# Fitting a nanobody to a GpW family protein

The target, a GpW family protein from Pseudomonadota: MATIDERIAALEDAIATGAKKVIFHSGGTRREVEYHSLKDVREALNDLRARKSGRSRTILAALD

The starting binder, a 125-residue nanobody: DVQLVESGGGLVQPGGSLRLSCAASGRTVSDLLTGWFRQAPGKAREFVVAIGPNIRFSDAVSLEGRFTISRDNAKNTVYLQINSLRPEDTAVYYCASPDDYDDDTVYDPEDYDYWGQGTLVTVSS

Modelled complex:
């Protein structure tokens, strides 16, 4: 699988260039993901950034 | 729940083409992620392509652009067009759909919840 940093960089590049098709390398394989719109690309990027900054595991674990 | 039924498999010559169908019931394909997997004899089930509401996933290295996924919402059916068939494409082809997904779970058959029974594609020598 591509690292979270590699996925973020690919989505950032797609937004900067106006591209809806994003290419990752995963397990030595070139993978392609095609989004319907740049809005969908931005939403994917925001989700990955939230994952990287540390989803609040403390909040989830504390609520158990 | 969703029910999936594959069809369109058969015996073809190398260089030929087939279109496989994945008919869905219980839910609308426009709201699903639908993936195609294949399993050659003695091999693990492997990802081919997938289509979701606003997204497509593909494996550019292993497929070389020979596999095209599409969706017909009126027929509630997802199609897999296979062109330039090779003997190594011989496999049982399955369509599948997960209850939920993200970009890193669509490639693993263990993350899919609903499966069809499969349709056999044989590419003769």
């Amino acid at each position: 699988m591509a690292t979270i940093d590699e996925r973020i960089a690919a989505l950032e590049d797609a937004i900067a260039t106006g591209a809806k098709k994003v290419i990752f390398h995963s397990g030595g394989t070139r993978r392609e993901v095609e989004y319907h719109s740049l809005k969908d690309v931005r939403e994917a990027l925001n989700d990955l950034r939230a994952r990287k900054s540390g989803r609040s595991r403390t909040i989830l674990a504390a609520l158990d | 729940d969703v029910q999936l039924v594959e069809s369109g498999g058969g015996l073809v010559q190398p260089g030929g083409s087939l279109r496989l169908s994945c008919a869905a019931s219980g839910r609308t394909v426009s709201d699903l992620l639908t993936g195609w997997f294949r399993q050659a004899p003695g091999k693990a089930r492997e990802f081919v392509v997938a289509i979701g509401p606003n997204i497509r996933f593909s494996d550019a290295v292993s497929l070389e652009g020979r596999f095209t996924i599409s969706r017909d919402n009126a027929k509630n059916t997802v199609y897999l067009q296979i062109n330039s068939l090779r003997p190594e494409d011989t496999a049982v082809y399955y369509c599948a759909s997960p209850d939920d997904y993200d970009d890193d779970t669509v490639y693993d058959p263990e993350d899919y919840d609903y499966w069809g029974q499969g349709t056999l594609v044989t590419v003769s020598s």

The target site spans helical residues such as Arg7, Leu11 and Arg51, strand residues including Phe24 and the stretch from Thr29 to Tyr35, and the loop residue His36. Numbering runs sequentially along each chain, without an antibody scheme.

Every structure and binding effect here is predicted, not measured, and could be wrong. Each variant changes the running best, initially the starting nanobody, which the prediction cannot place reliably on the target.

## The binder's CDR2 and CDR3 loops

Problem: Would Asn54Thr and Phe57Trp in CDR2, with Tyr107Asp in CDR3, compromise the binder's hold?

Solution: Yes, the predicted hold weakens. The changes branch one side chain, enlarge a ring and swap another ring for a charge. Neither design has a dependable pose, so contacts cannot explain the loss.

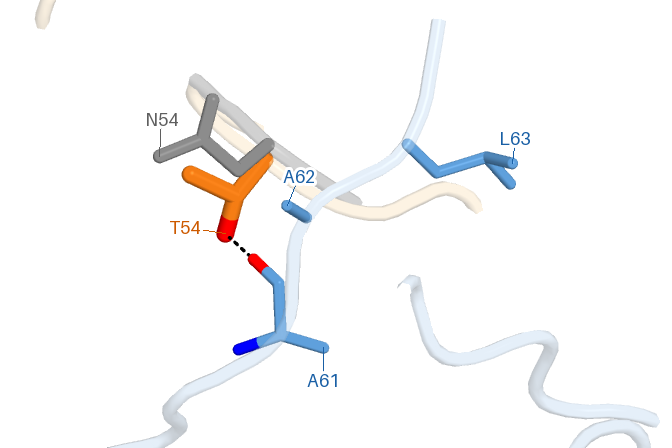
Asn54Thr near target Ala61, Ala62 and Leu63, with the old binder laid onto the new pose (old side chain gray, new one orange, target residues blue). In every panel, a dashed line is a polar contact in that particular model; the discussion ignores those that don't recur across predictions.

Problem: Where does a variant with Arg56Ser, Asp104Glu and Tyr107Thr land relative to the running best?

Solution: Below it, in predicted binding. CDR2 gives up a positive charge, while CDR3 lengthens an acid and loses a ring. Placement remains uncertain, leaving the cause open.

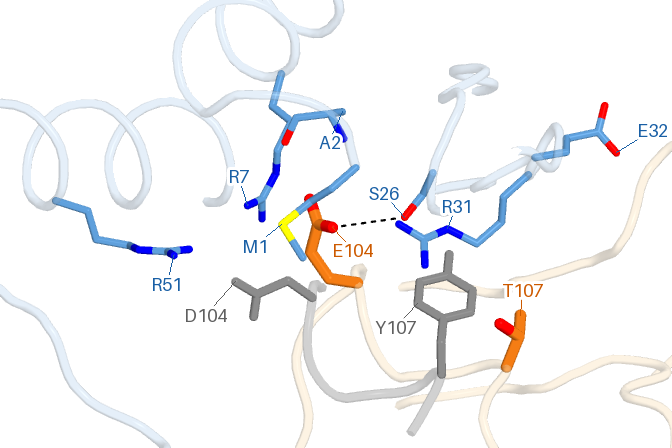
Asp104Glu and Tyr107Thr, with target residues including Arg7, Arg31 and Glu32.

Problem: Say we engineer Arg56Leu into CDR2. Gain, loss, or no real change?

Solution: No real change is predicted. Trading the charge for a hydrophobic side chain leaves the binder without a settled position.

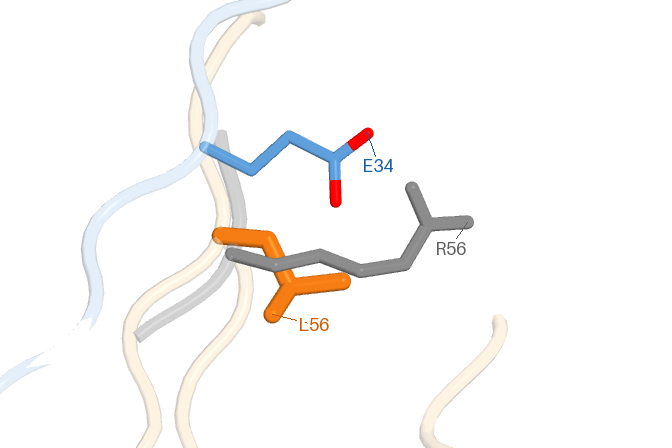
Arg56Leu beside target Glu34.

Problem: Claim: Asn54Phe, Asp103Ser and Asp104Glu make a better binder. Agree or disagree?

Solution: Disagree; it is expected to bind worse. CDR2 gains a ring and CDR3 sheds a charge, but there are no trustworthy contacts to interpret.

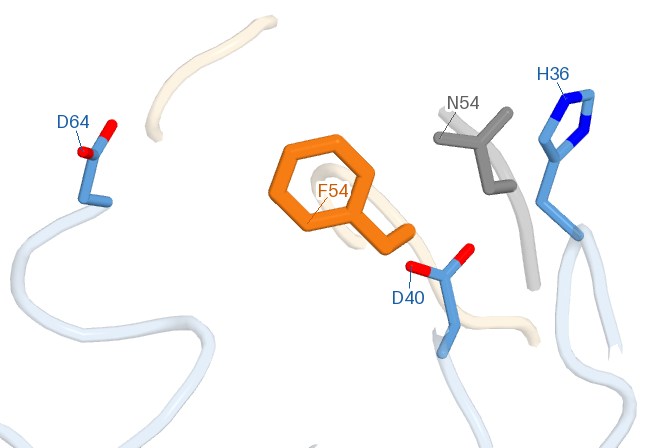
Asn54Phe with target His36, Asp40 and Asp64.

Problem: Which bin does Ile55Ala in CDR2 belong in: stronger binder, weaker binder, or no change?

Solution: Stronger binder, by prediction, and it becomes the running best. A credible pose appears, with Ala55 resting against target Tyr35 and its backbone hydrogen-bonding to target His36. Branched isoleucine may have kept the two chains from coming this close.

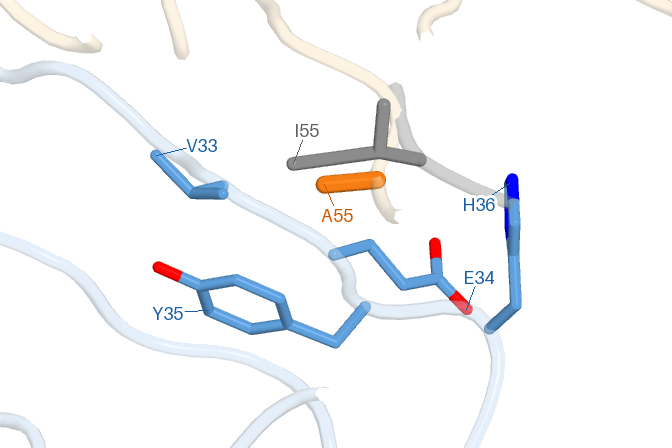
Ile55Ala beside target Val33, Glu34, Tyr35 and His36.

## Along the target's strand

Problem: Would Asn54Ser, Ser58Asn and Asp102Pro compromise the hold?

Solution: Unlikely; the predicted hold stays about the same, and the changes are dropped. Position 54 keeps its backbone pairing with target His36 and its contact with Asp40. Position 58 still pairs with target Glu32, and asparagine adds another hydrogen bond to it.

In CDR3, Pro102 forfeits salt bridges to target Arg7 and Arg51. The binder's Asp103 picks up Arg51 while releasing its hydrogen bond to Tyr35, so gains and losses may cancel.

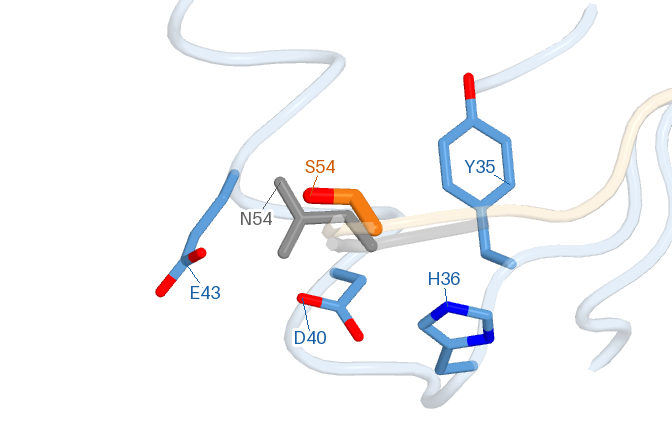
Asn54Ser with target Tyr35, His36, Asp40 and Glu43.

Problem: Where does Phe57Leu land relative to the running best?

Solution: Below it, as modelled. Both side chains lie against target Val33, so the contacts don't explain the drop. The broader ring may simply cover that hydrophobic spot better.

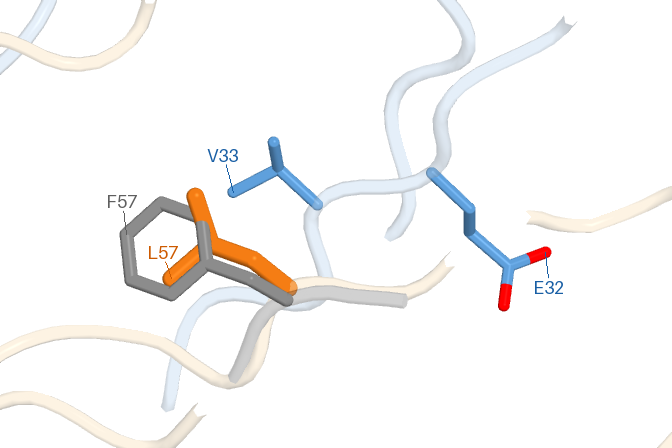
Phe57Leu beside target Glu32 and Val33.

Problem: Say we introduce Pro53Leu, Phe57Leu and Asp104Glu. Gain, loss, or no real change?

Solution: A predicted loss, and the pose becomes unreliable. Previously, Pro53 grazed target His36, Phe57 covered Val33, and Asp104 touched Met1 and formed a salt bridge with Arg7. Phe57Leu is unfavorable alone, but the other two changes may contribute.

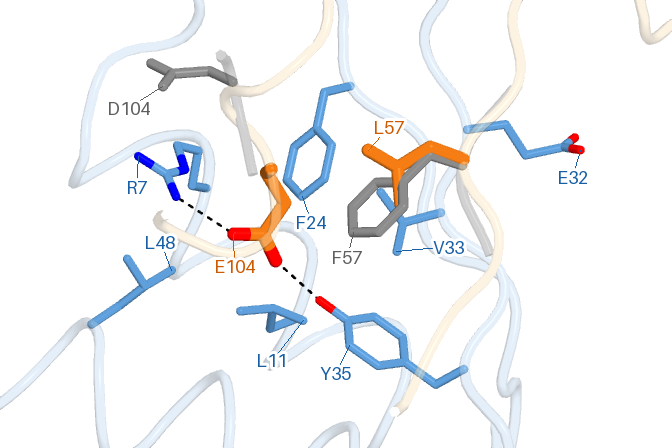
Asp104Glu and Phe57Leu, with target residues including Arg7, Phe24 and Val33.

## CDR3 and the surface around target Arg7

Problem: Claim: Asn54Ser with Asp104Phe improves on the running best. Agree or disagree?

Solution: Agree; it is predicted to bind better, and both changes carry forward. Ser54 preserves asparagine's contacts. Position 104 exchanges its Met1 contact and Arg7 salt bridge for packing against target Arg7, Val22 and Phe24.

The binder's Asp103 now also leans on target Tyr35, while its Tyr107 meets target Phe24 and hydrogen-bonds to the Glu32 backbone. A ring plausibly suits this largely nonpolar patch better than an acid, though neither change is tested alone.

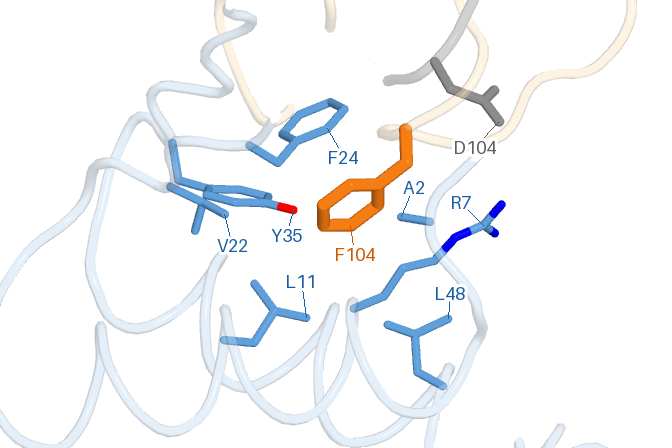
Asp104Phe among target residues including Arg7, Val22 and Phe24.

Problem: Sort Asp103Phe: stronger binder, weaker binder, or no change?

Solution: Weaker binder, in the prediction. Asp103 both hydrogen-bonds to target Tyr35 and packs against it, whereas the new ring finds only target Arg7. The binder's Phe104 also slips off target Val22. In this setting, the ring seems to gain too little to repay those losses.

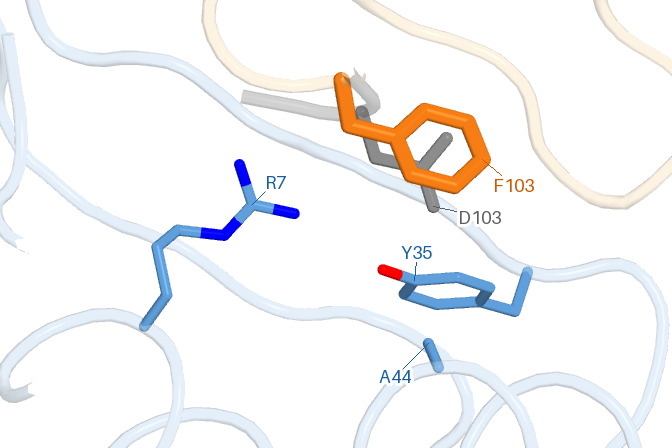
Asp103Phe with target Arg7, Tyr35 and Ala44.

Problem: Would Ala55Gly with Asp102Arg compromise the hold?

Solution: Yes, severely by prediction, and no reliable pose remains. Glycine removes the methyl group that sat against target Tyr35 and makes the backbone more flexible. Arg102 puts a positive charge where aspartate paired with target Arg7 and Arg51. Either lost packing or repulsion could be responsible.

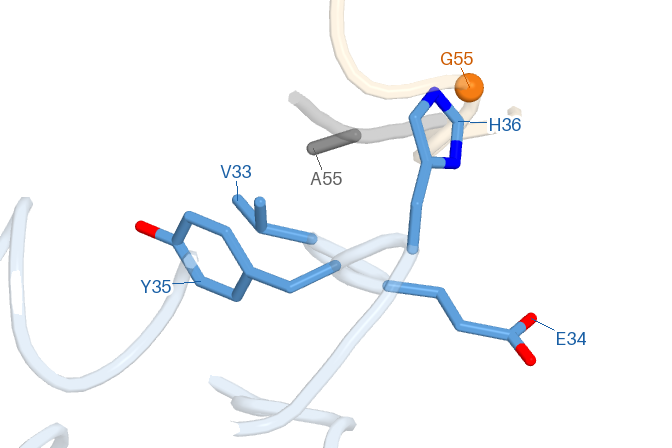
Ala55Gly near target Tyr35 and His36, with the variant laid onto the earlier design's pose.

## The loops around target Tyr35 and His36

Problem: Where does a variant with Ser54Tyr, Arg56Tyr and Tyr107Gln land?

Solution: Far below the running best in predicted binding. Tyr54 keeps serine's contacts and adds packing on target Tyr35. Tyr56 retains the backbone pairing with target Glu34, but replaces the salt bridge to it with packing on Glu34 and His36.

Gln107 still touches target Arg31 and now hydrogen-bonds to it, but loses Phe24 and the Glu32 backbone. The added contacts apparently cannot replace the lost ones.

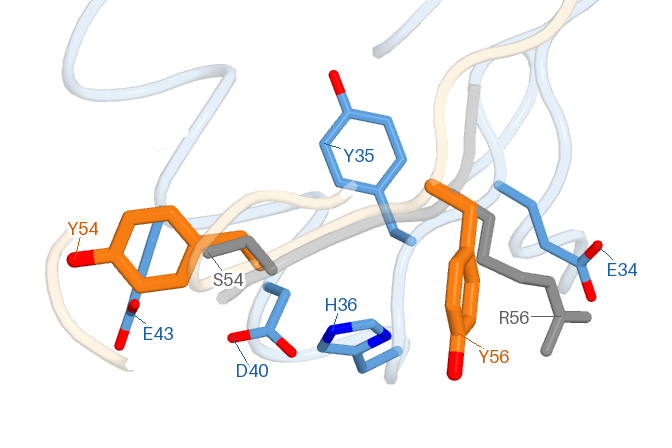
Ser54Tyr and Arg56Tyr with target residues including Glu34, Tyr35 and His36.

Problem: Say we make Asp31Glu in CDR1 and Gly52Ala in CDR2. Gain, loss, or no real change?

Solution: A large predicted loss, with the placement now uncertain. Asp31 has no consistent target partner, whereas Gly52 hydrogen-bonds through its backbone to target His36. That makes Gly52Ala the likelier cause, perhaps because the loop needs glycine's small size or conformational freedom.

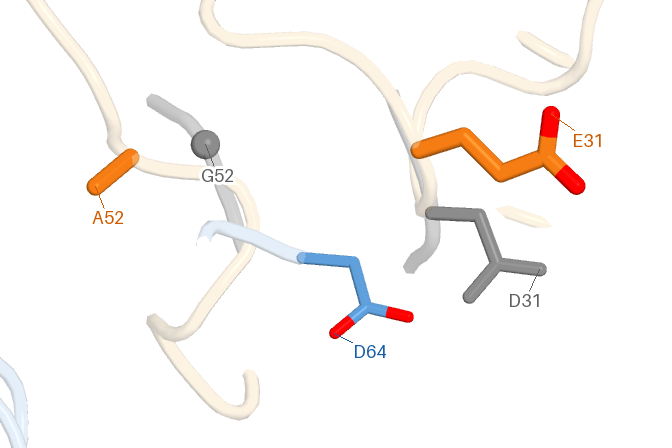
Gly52Ala and Asp31Glu, with target Asp64.

Problem: Claim: Pro53Val makes a better binder. Agree or disagree?

Solution: Disagree; it is expected to bind far worse. Position 53 keeps its backbone hydrogen bond to target His36, but the binder's Ala55 loses its own. Farther away, Asp102 lets go of target Arg7, and Phe104 of target Val22. Proline's rigidity probably holds CDR2 in a shape that seats both loops.

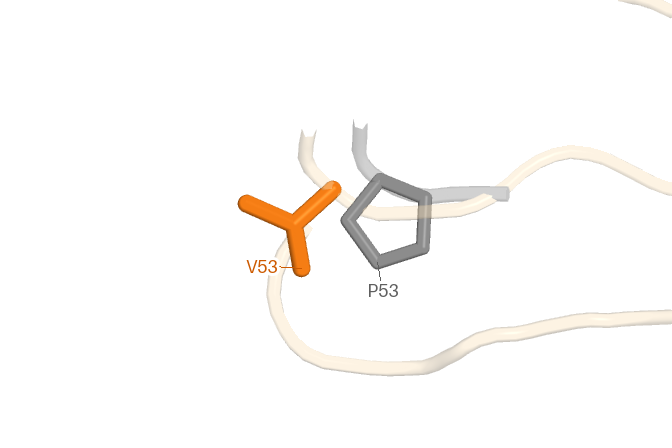
Pro53Val, with no target residue close enough to be drawn.

Problem: Sort the combination of Gly52Pro, Ser58Thr and Asp103Asn: stronger binder, weaker binder, or no change?

Solution: A much weaker binder by prediction, with no dependable pose. The original residues hydrogen-bond to target His36, Glu32 and Tyr35, respectively. Proline restricts the backbone and has no amide hydrogen, so it is a natural suspect, but the three effects cannot be separated.

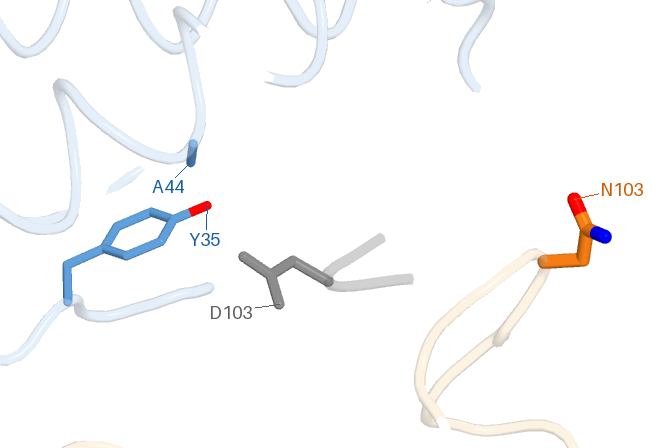
Asp103Asn near target Tyr35 and Ala44, with the variant laid onto the earlier design's pose.

## Where CDR2 and CDR3 meet the target

Problem: Would Ala55Arg, Arg56Phe and Phe104Asp compromise the hold?

Solution: Yes, the predicted hold is far weaker. Arg55 reaches target Val33 as well as Tyr35, but loses the backbone bond to His36. Phe56 stays paired with target Glu34 and packs on it, without the salt bridge. Asp104 touches only target Met1, abandoning Arg7, Val22 and Phe24.

The binder's Gly52 also parts from His36, and Asp103 from Tyr35. This fits a preference for a small residue at 55 and a ring at 104, without isolating either.

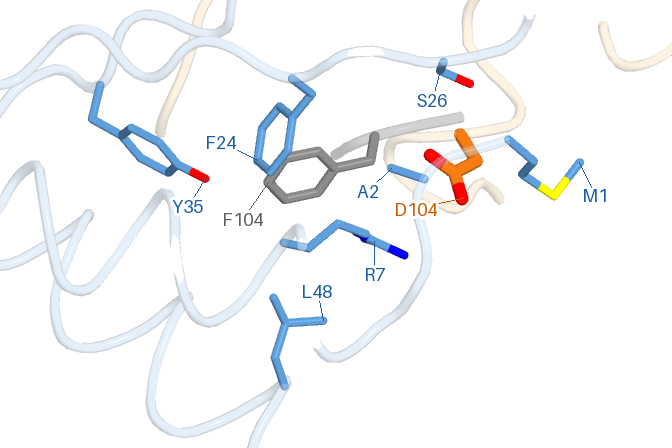
Phe104Asp with target residues including Met1, Arg7 and Phe24.

Problem: Where does a variant with Ser54Asn, Ser58Asp and Asp103Phe land?

Solution: Far above the running best in predicted binding, so all three changes stay. Positions 54 and 58 keep their contacts. Phe103 leaves target Tyr35 and nestles among Arg7, Leu11, Phe24 and Val33.

Nearby, the binder's Asp100 gains a salt bridge to target Arg51, Tyr101 forms a backbone hydrogen bond to that same arginine, and Asp102 packs against target Leu48. These gains seem to outweigh losing the bonds from Gly52 and Ala55 to target His36, and the salt bridge from Arg56 to target Glu34.

Asp103Phe alone was unfavorable, so the ring's fit appears to depend on one or both CDR2 changes. Their own contacts don't reveal why.

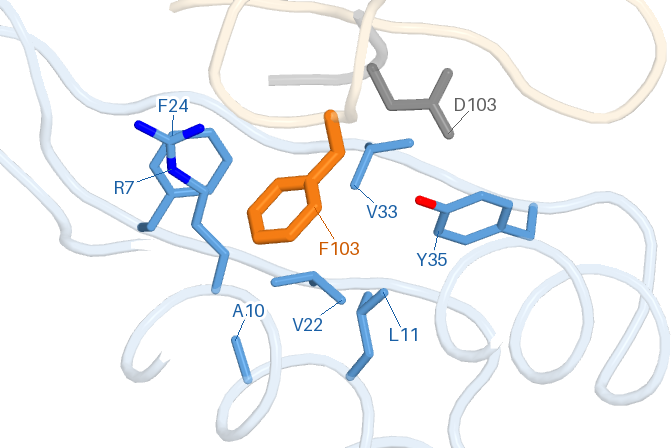
Asp103Phe among target residues including Arg7, Leu11, Phe24 and Val33.

## What this target wants

That variant is the best overall, with a confidently modelled interface and far better predicted binding than the start. It carries Ile55Ala, Ser58Asp, Asp103Phe and Asp104Phe, with position 54 back to asparagine.

Its sequence: DVQLVESGGGLVQPGGSLRLSCAASGRTVSDLLTGWFRQAPGKAREFVVAIGPNARFDDAVSLEGRFTISRDNAKNTVYLQINSLRPEDTAVYYCASPDDYDFFTVYDPEDYDYWGQGTLVTVSS

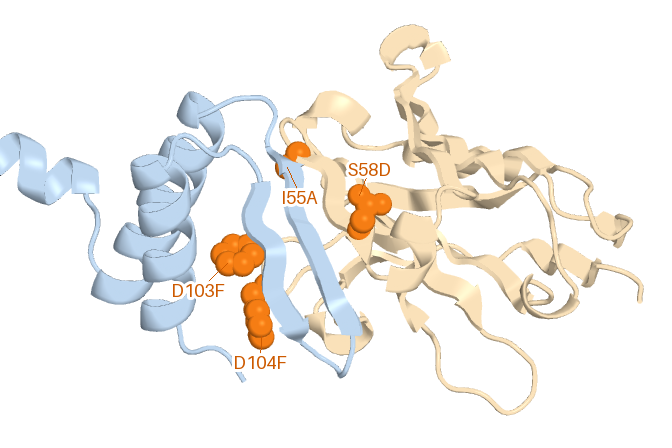
The whole final complex, with the target pale blue, the binder pale orange and side chains that differ from the start as orange spheres.

The predictions favor a binder that pairs backbone to backbone with the target's strand and adjoining loop. Asn54, Arg56, Asp58 and framework Ala60 meet target His36, Glu34, Glu32 and Arg30, respectively, while framework Leu63 rests on Glu32. This arrangement seems to want glycine at 52, proline at 53, small alanine at 55 against target Tyr35, and phenylalanine at 57 over target Val33.

In CDR3, they favor acids at 100 and 102 facing target Arg51, with Asp102 also reaching Arg7. Aromatic rings at 103, 104 and 107 gather around target Phe24, although Phe103 is favored only alongside Asn54 and Asp58.

The predictions argue against bulk at 55, valine at 53 and leucine at 57. With less certainty, since these changes come in combinations, they also discourage replacing Gly52 or Ala55's methyl group, putting a positive charge at 102, and removing the rings at 104 and 107.